Biochemist: The target is a metazoan glutathione transferase: MAAEKELIKLGYWMTRGLAQSIRLLLKYTGTEFENITYTRAEAPSFSTEEWTSVKHTLGLPFPNIPYLIDRDIKITQSNAILAYLGCKYNLCYGLQK

The starting antibody Fv, numbered sequentially along each chain, is: VH: QVQLQQSGAELVRPGTSVKISCKASGYTYLDYDIGWVKQRPGHGLEWIGDIDIESGSANYNEKFKGKATLTADTSSSTAYMQLSSLTSEDSAVYFCATGHDDNIYWGQGTTLTVSS VL: DIQMTQSSSSFSVSLGDRTTITCKASEDIHNLLAWFQQKPGNAPRLLISGFFVLQTGVPSRFSGSGSGKDYTLSITSLQTEDVATYYCQQQYNFPMTFGGGTKLEIK

Structural biologist: All structures and binding effects here are computed predictions, not measurements.

Biochemist: With H: and L: marking the antibody's heavy and light chains, and target residues unprefixed, what about H:Tyr29 to Val, L:Leu32 to Tyr and L:Tyr92 to Phe?

Structural biologist: H:Tyr29 rests against Arg40, Phe46 and Thr48, L:Leu32 meets Ile75, and L:Tyr92 hydrogen-bonds to Asp72. This design is predicted to bind far worse than the start, our reference. No reliable structure emerges, but valine offers less surface and phenylalanine lacks the hydrogen-bonding hydroxyl.

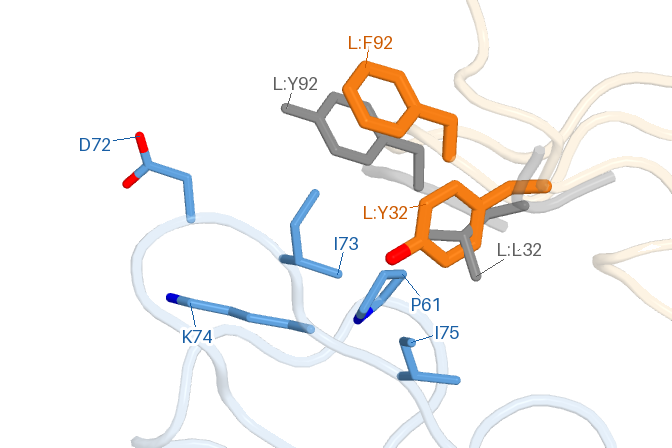
L:Leu32 to Tyr and L:Tyr92 to Phe near Asp72 and Ile75, with old side chains gray, new ones orange and target residues blue. Each close-up shows one of several predicted models, with close polar atoms joined by dashes; only those that persist from model to model count as bonds in the text.

Biochemist: And H:Ser57 to Arg with L:Ser49 to Arg?

Structural biologist: H:Ser57 grazes His56; the framework's L:Ser49 grazes Gln77 and Ala80. Predicted binding is worse. The complex is uncertain, though long, charged arginines may crowd these sites.

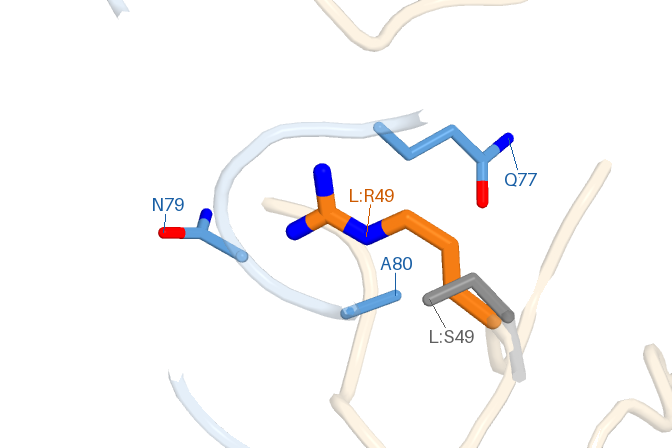
L:Ser49 to Arg beside Gln77, Asn79 and Ala80.

Biochemist: How about H:Glu54 to Pro, L:Ser49 to His and L:Val53 to Ile?

Structural biologist: H:Glu54 hydrogen-bonds to Ser47, Thr48 and Thr52, L:Ser49 skims Gln77 and Ala80, and L:Val53 contacts Asn79. The design is predicted to bind much worse, without a dependable structure. Proline cannot make glutamate's side-chain hydrogen bonds, one plausible cost.

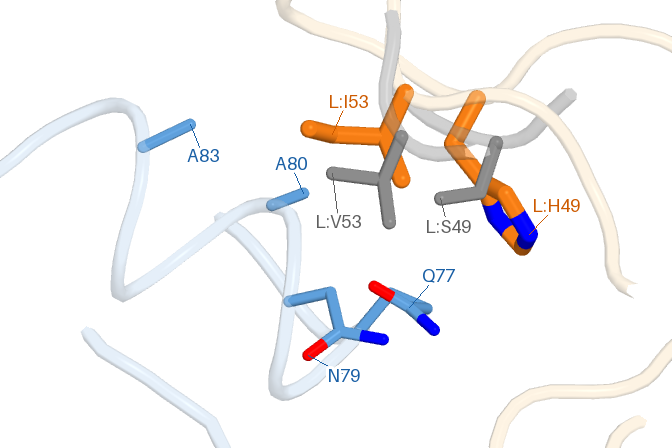
L:Val53 to Ile and L:Ser49 to His near Gln77, Asn79 and Ala80.

Biochemist: What of H:Leu30 to Ile with L:Ser49 to Asn?

Structural biologist: H:Leu30 brushes Ser45 through Thr48, and L:Ser49 sits by Ala80. Binding is predicted to be far worse, with no clear placement. Every enlargement of L:Ser49 accompanies a loss, suggesting limited room, but none comes alone.

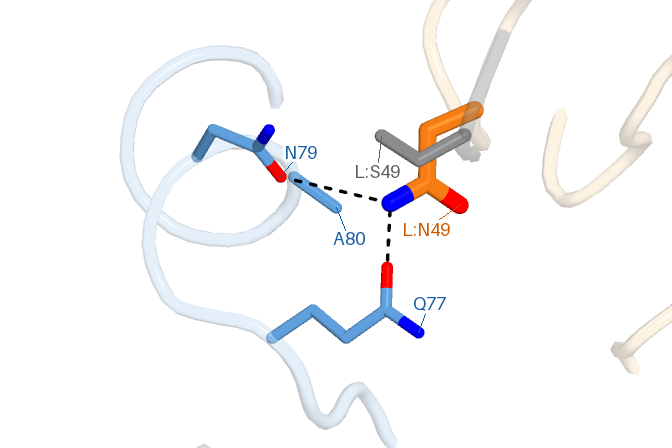
L:Ser49 to Asn beside Gln77, Asn79 and Ala80.

Biochemist: Take L:Asn31 to Tyr, L:Phe52 to Tyr and L:Asn93 to Arg.

Structural biologist: The first two have no consistent target contact, and L:Asn93 only skims Pro61. This design is predicted to bind better and becomes the reference. L:Tyr31 lies against Cys87 and hydrogen-bonds to Gln96, L:Tyr52 meets Ala83 and Leu95, and L:Arg93 forms a salt bridge with Asp72. Together they probably help by widening the interface.

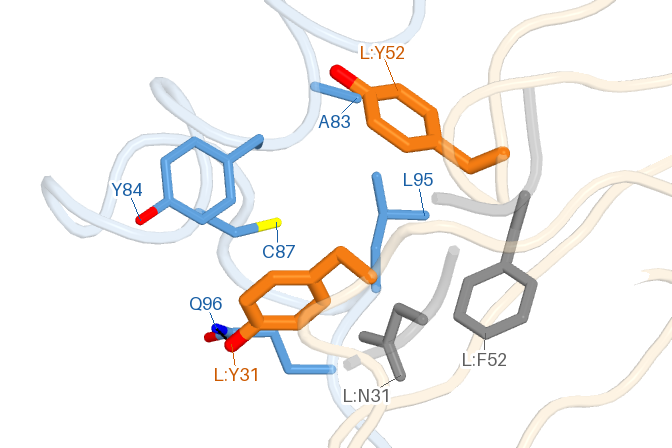
L:Phe52 to Tyr and L:Asn31 to Tyr near Ala83, Cys87, Leu95 and Gln96.

Biochemist: What follows from H:Asp31 to Thr, L:His30 to Trp and L:Tyr52 to Phe?

Structural biologist: H:Asp31 touches Thr48 and Trp51, its backbone bonding to Lys55; L:His30 meets Ile73, and L:Tyr52 covers Ala83 and Leu95. Predicted binding is much worse. The antibody shifts: H:Thr31 trades Trp51 for Trp13 and L:Trp30 adds Lys97, but L:Phe52 disengages and H:Thr28 and H:Tyr29 leave Phe46. Those losses may outweigh the gains.

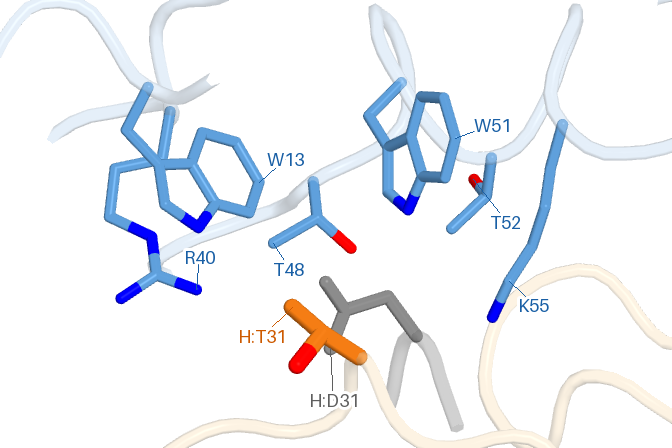
H:Asp31 to Thr near Trp13, Thr48, Trp51 and Lys55.

Biochemist: And H:Thr28 to Ile with H:Asp33 to Asn?

Structural biologist: H:Thr28 contacts Phe46, while H:Asp33 salt-bridges Lys55 and touches Phe62. The pair is predicted to bind worse. H:Ile28 keeps Phe46; H:Asn33 hydrogen-bonds to Lys55 and the Pro63 backbone. The salt bridge goes, but either replacement could be responsible.

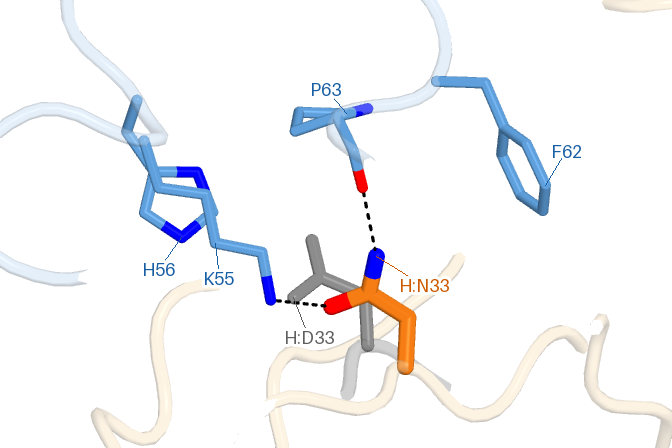
H:Asp33 to Asn near Lys55, Phe62 and Pro63.

Biochemist: Suppose we take H:Asp33 to Gly and H:Asp101 to Gly?

Structural biologist: H:Asp33 engages Lys55 and Phe62, whereas H:Asp101 hardly reaches Leu18. The prediction is far worse binding, with no trustworthy structure. Glycines remove side-chain contacts and may loosen both loops.

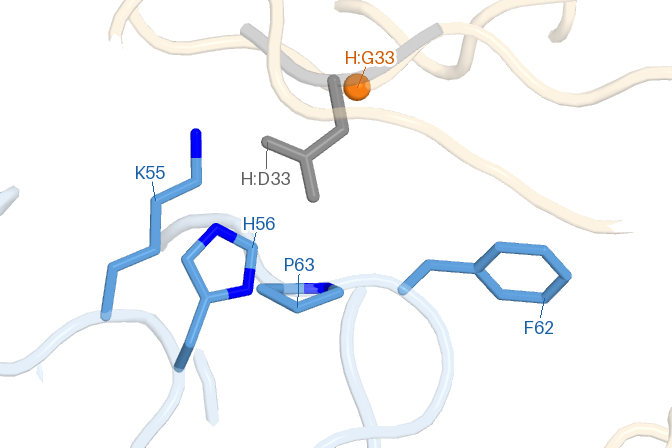
H:Asp33 to Gly near Lys55, His56 and Phe62.

Biochemist: What about H:Tyr29 to Lys with H:Gly35 to Ser?

Structural biologist: H:Tyr29 spans Arg40, Phe46 and Thr48; H:Gly35 grazes Phe62. This design is predicted to bind worse. H:Ser35 still only grazes, while H:Lys29 exchanges the ring's packing for a hydrogen bond to Asn64, probably a poor trade.

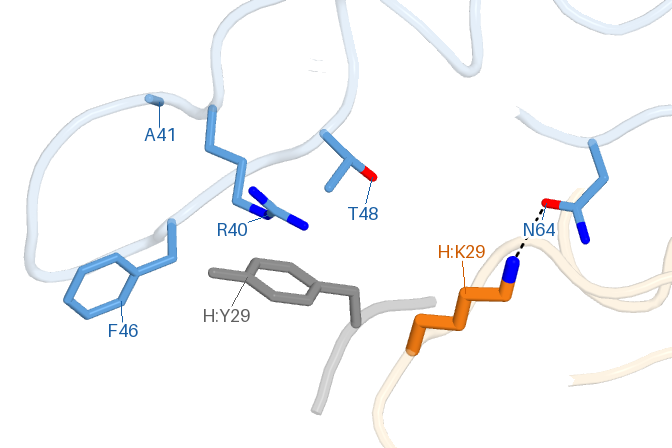
H:Tyr29 to Lys near Arg40, Phe46, Thr48 and Asn64.

Biochemist: And H:Asp101 to Met with L:Phe94 to Val?

Structural biologist: In the reference they lightly touch Leu18 and Pro61, respectively. Predicted binding is worse. Both new side chains fit closer to those partners, yet H:Asp31 loses its backbone bond to Lys55 and H:Trp47 leaves Phe62, which may offset the local gains.

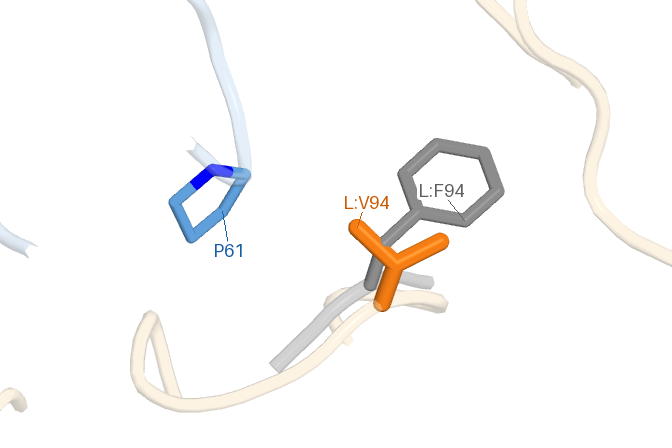
L:Phe94 to Val beside Pro61.

Biochemist: How does H:Asp33 to Asn fare with L:Tyr92 to Arg?

Structural biologist: H:Asp33 holds Lys55 and Phe62; L:Tyr92 hydrogen-bonds to Asp72 and touches Ile73. The design is predicted to bind better, making it the reference. L:Arg92 keeps Ile73 and grips Asp72 through a salt bridge and a hydrogen bond to its backbone. H:Asn33 retains Phe62, and H:Leu30 gains a backbone hydrogen bond with Phe46. Since H:Asn33 also appears in a losing design, arginine's charge pairing is the likelier, though unproven, source.

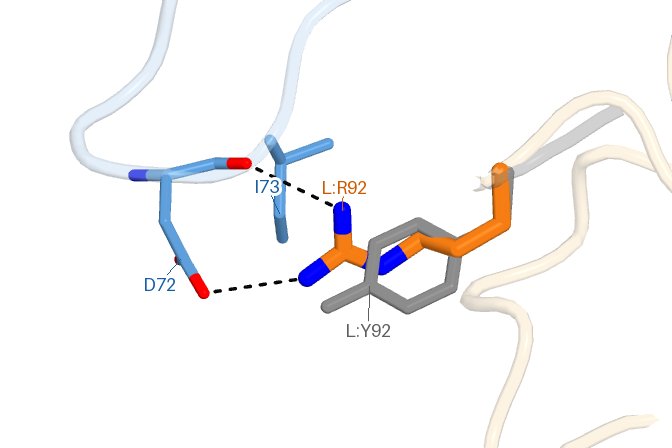
L:Tyr92 to Arg beside Asp72 and Ile73.

Biochemist: Consider H:Leu30 to Ile, H:Gly99 to Glu and L:Gly50 to Leu.

Structural biologist: H:Leu30 lies along Phe46 and Ser47, H:Gly99 skims Phe62 and Asn64, and L:Gly50 skims Ala80 and Ala83. Much worse binding is predicted, and the placement is unresolved. Leucine may crowd the target helix, or glutamate's charge may sit poorly beside Phe62.

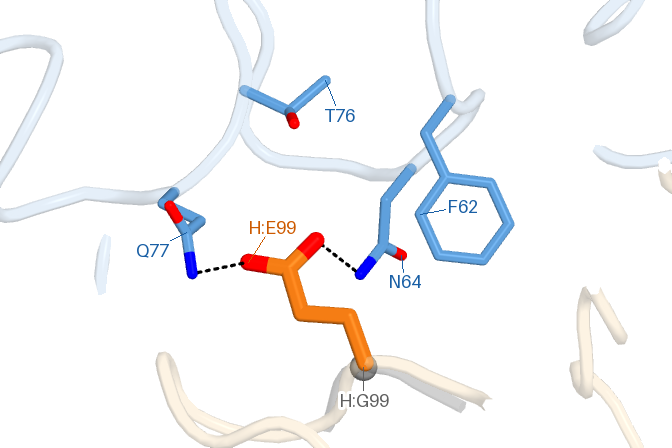
H:Gly99 to Glu near Phe62, Asn64 and Gln77.

Biochemist: What about H:Gly99 to Pro with L:Gln91 to Ser?

Structural biologist: H:Gly99 hardly reaches Phe62 and Asn64, and L:Gln91 brushes Pro61, Lys74 and Gln77. This pair is predicted to bind better and becomes the reference. H:Pro99 nestles against Phe62 and Asn64, H:Asn33 bonds to the Pro63 backbone, and L:Ser91 stays peripheral. Proline plausibly fills a gap and stiffens CDR-H3, though serine may contribute.

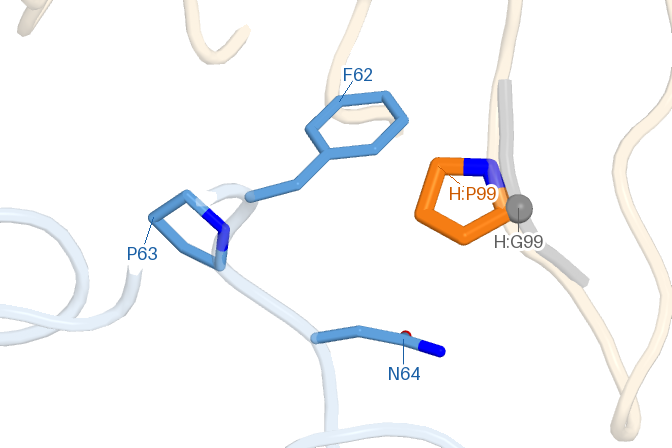
H:Gly99 to Pro beside Phe62, Pro63 and Asn64.

Biochemist: And H:Asp52 to Gly with L:Leu32 to Met?

Structural biologist: H:Asp52 touches Thr52 and salt-bridges Lys55; L:Leu32 meets Ile75. The design is predicted to bind worse. L:Met32 adds Ile73, but glycine gives up the salt bridge and H:Leu30 loses its backbone bond with Phe46, both likely costs.

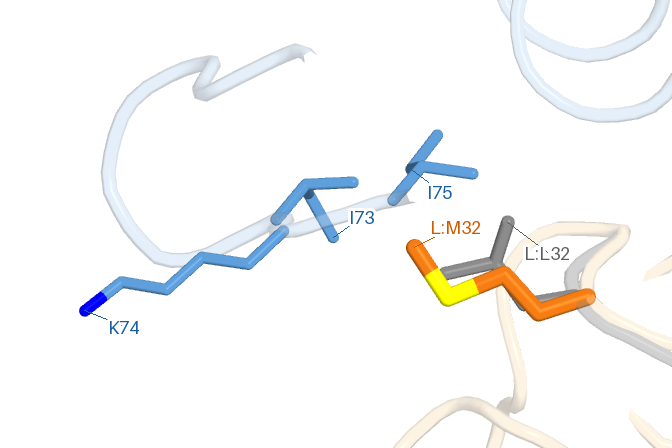
L:Leu32 to Met beside Ile73, Lys74 and Ile75.

Biochemist: What of H:Asn33 to Asp with H:Pro99 to Glu?

Structural biologist: H:Asn33 contacts Lys55, Phe62 and the Pro63 backbone; H:Pro99 rests on Phe62 and Asn64. Predicted binding is far worse. H:Asp33 regains its Lys55 salt bridge, and H:Glu99 hydrogen-bonds to Asn64 and touches Gln77 but leaves Phe62. Lost packing and neighboring negative charges may explain the drop.

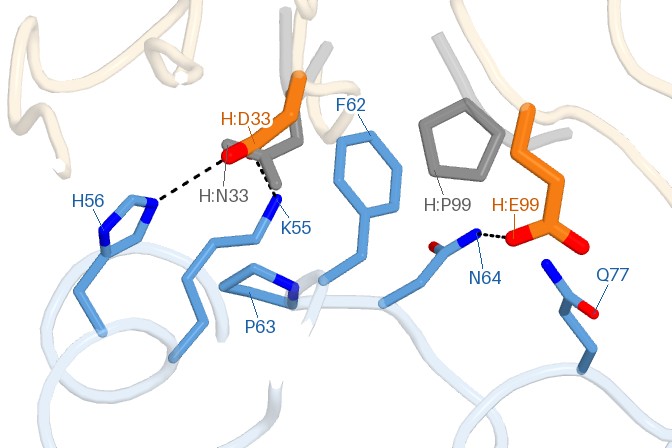
H:Asn33 to Asp and H:Pro99 to Glu near Lys55, Phe62 and Asn64.

Biochemist: And H:Tyr29 to Leu, H:Asp102 to Asn and L:Tyr31 to Met?

Structural biologist: H:Tyr29 covers Arg40, Phe46 and Thr48, H:Asp102 hydrogen-bonds to Ser78 and Asn79, and L:Tyr31 engages Cys87 and Gln96. This design is predicted to bind much worse. H:Asn102 keeps those hydrogen bonds, but H:Leu29 loses Phe46 and L:Met31 loses Gln96. The missing rings are suspects, as is the lost negative charge at a helix's start.

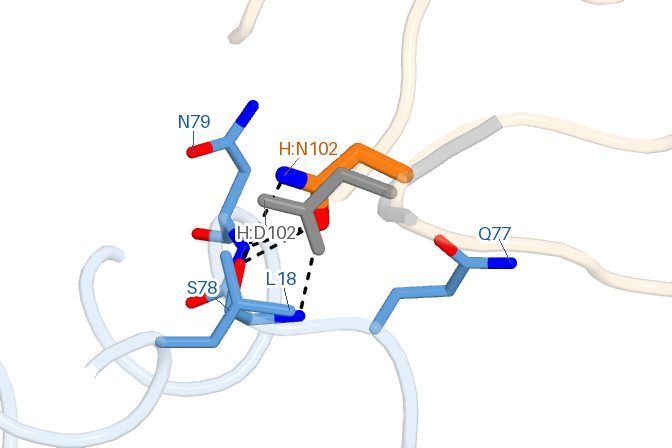
H:Asp102 to Asn near Gln77, Ser78 and Asn79.

Biochemist: Which design comes out best?

Structural biologist: The one carrying H:Asn33, H:Pro99, L:Tyr31, L:Tyr52, L:Ser91, L:Arg92 and L:Arg93. It has a confidently modelled interface and is predicted to bind far better than the start: VH: QVQLQQSGAELVRPGTSVKISCKASGYTYLDYNIGWVKQRPGHGLEWIGDIDIESGSANYNEKFKGKATLTADTSSSTAYMQLSSLTSEDSAVYFCATPHDDNIYWGQGTTLTVSS VL: DIQMTQSSSSFSVSLGDRTTITCKASEDIHYLLAWFQQKPGNAPRLLISGFYVLQTGVPSRFSGSGSGKDYTLSITSLQTEDVATYYCQQSRRFPMTFGGGTKLEIK

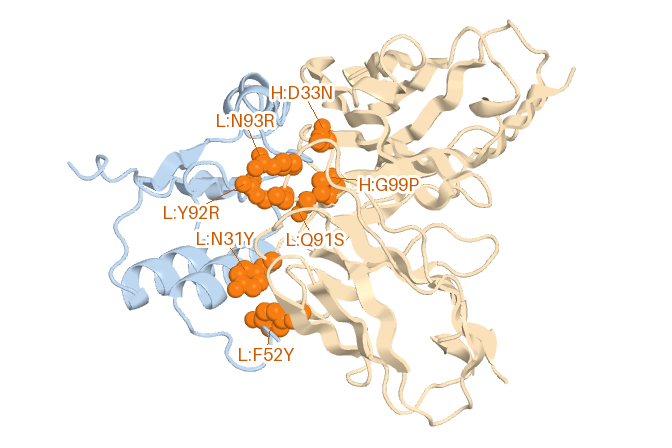
The final complex, with target pale blue, antibody pale orange and side chains differing from the start as orange spheres.

Biochemist: So what does this target want?

Structural biologist: The predictions favor tyrosine at H:29 against Phe46, and tyrosines at L:31 and L:52 across Ala83, Cys87, Leu95 and Gln96. They favor arginine at L:92 facing Asp72, and compact, nonpolar proline at H:99 against Phe62. Polar anchors stay acidic: H:Asp31 and H:Asp52 at Lys55, H:Glu54 at Ser47, Thr48 and Thr52, and H:Asp102 at Ser78 and Asn79.

They disfavor removing those rings, enlarging L:Ser49, placing glutamate at H:99, swapping loop aspartates for glycine, and disturbing the H:Thr28 to H:Leu30 stretch along Phe46. Because the replacements come in groups, each preference remains an inference.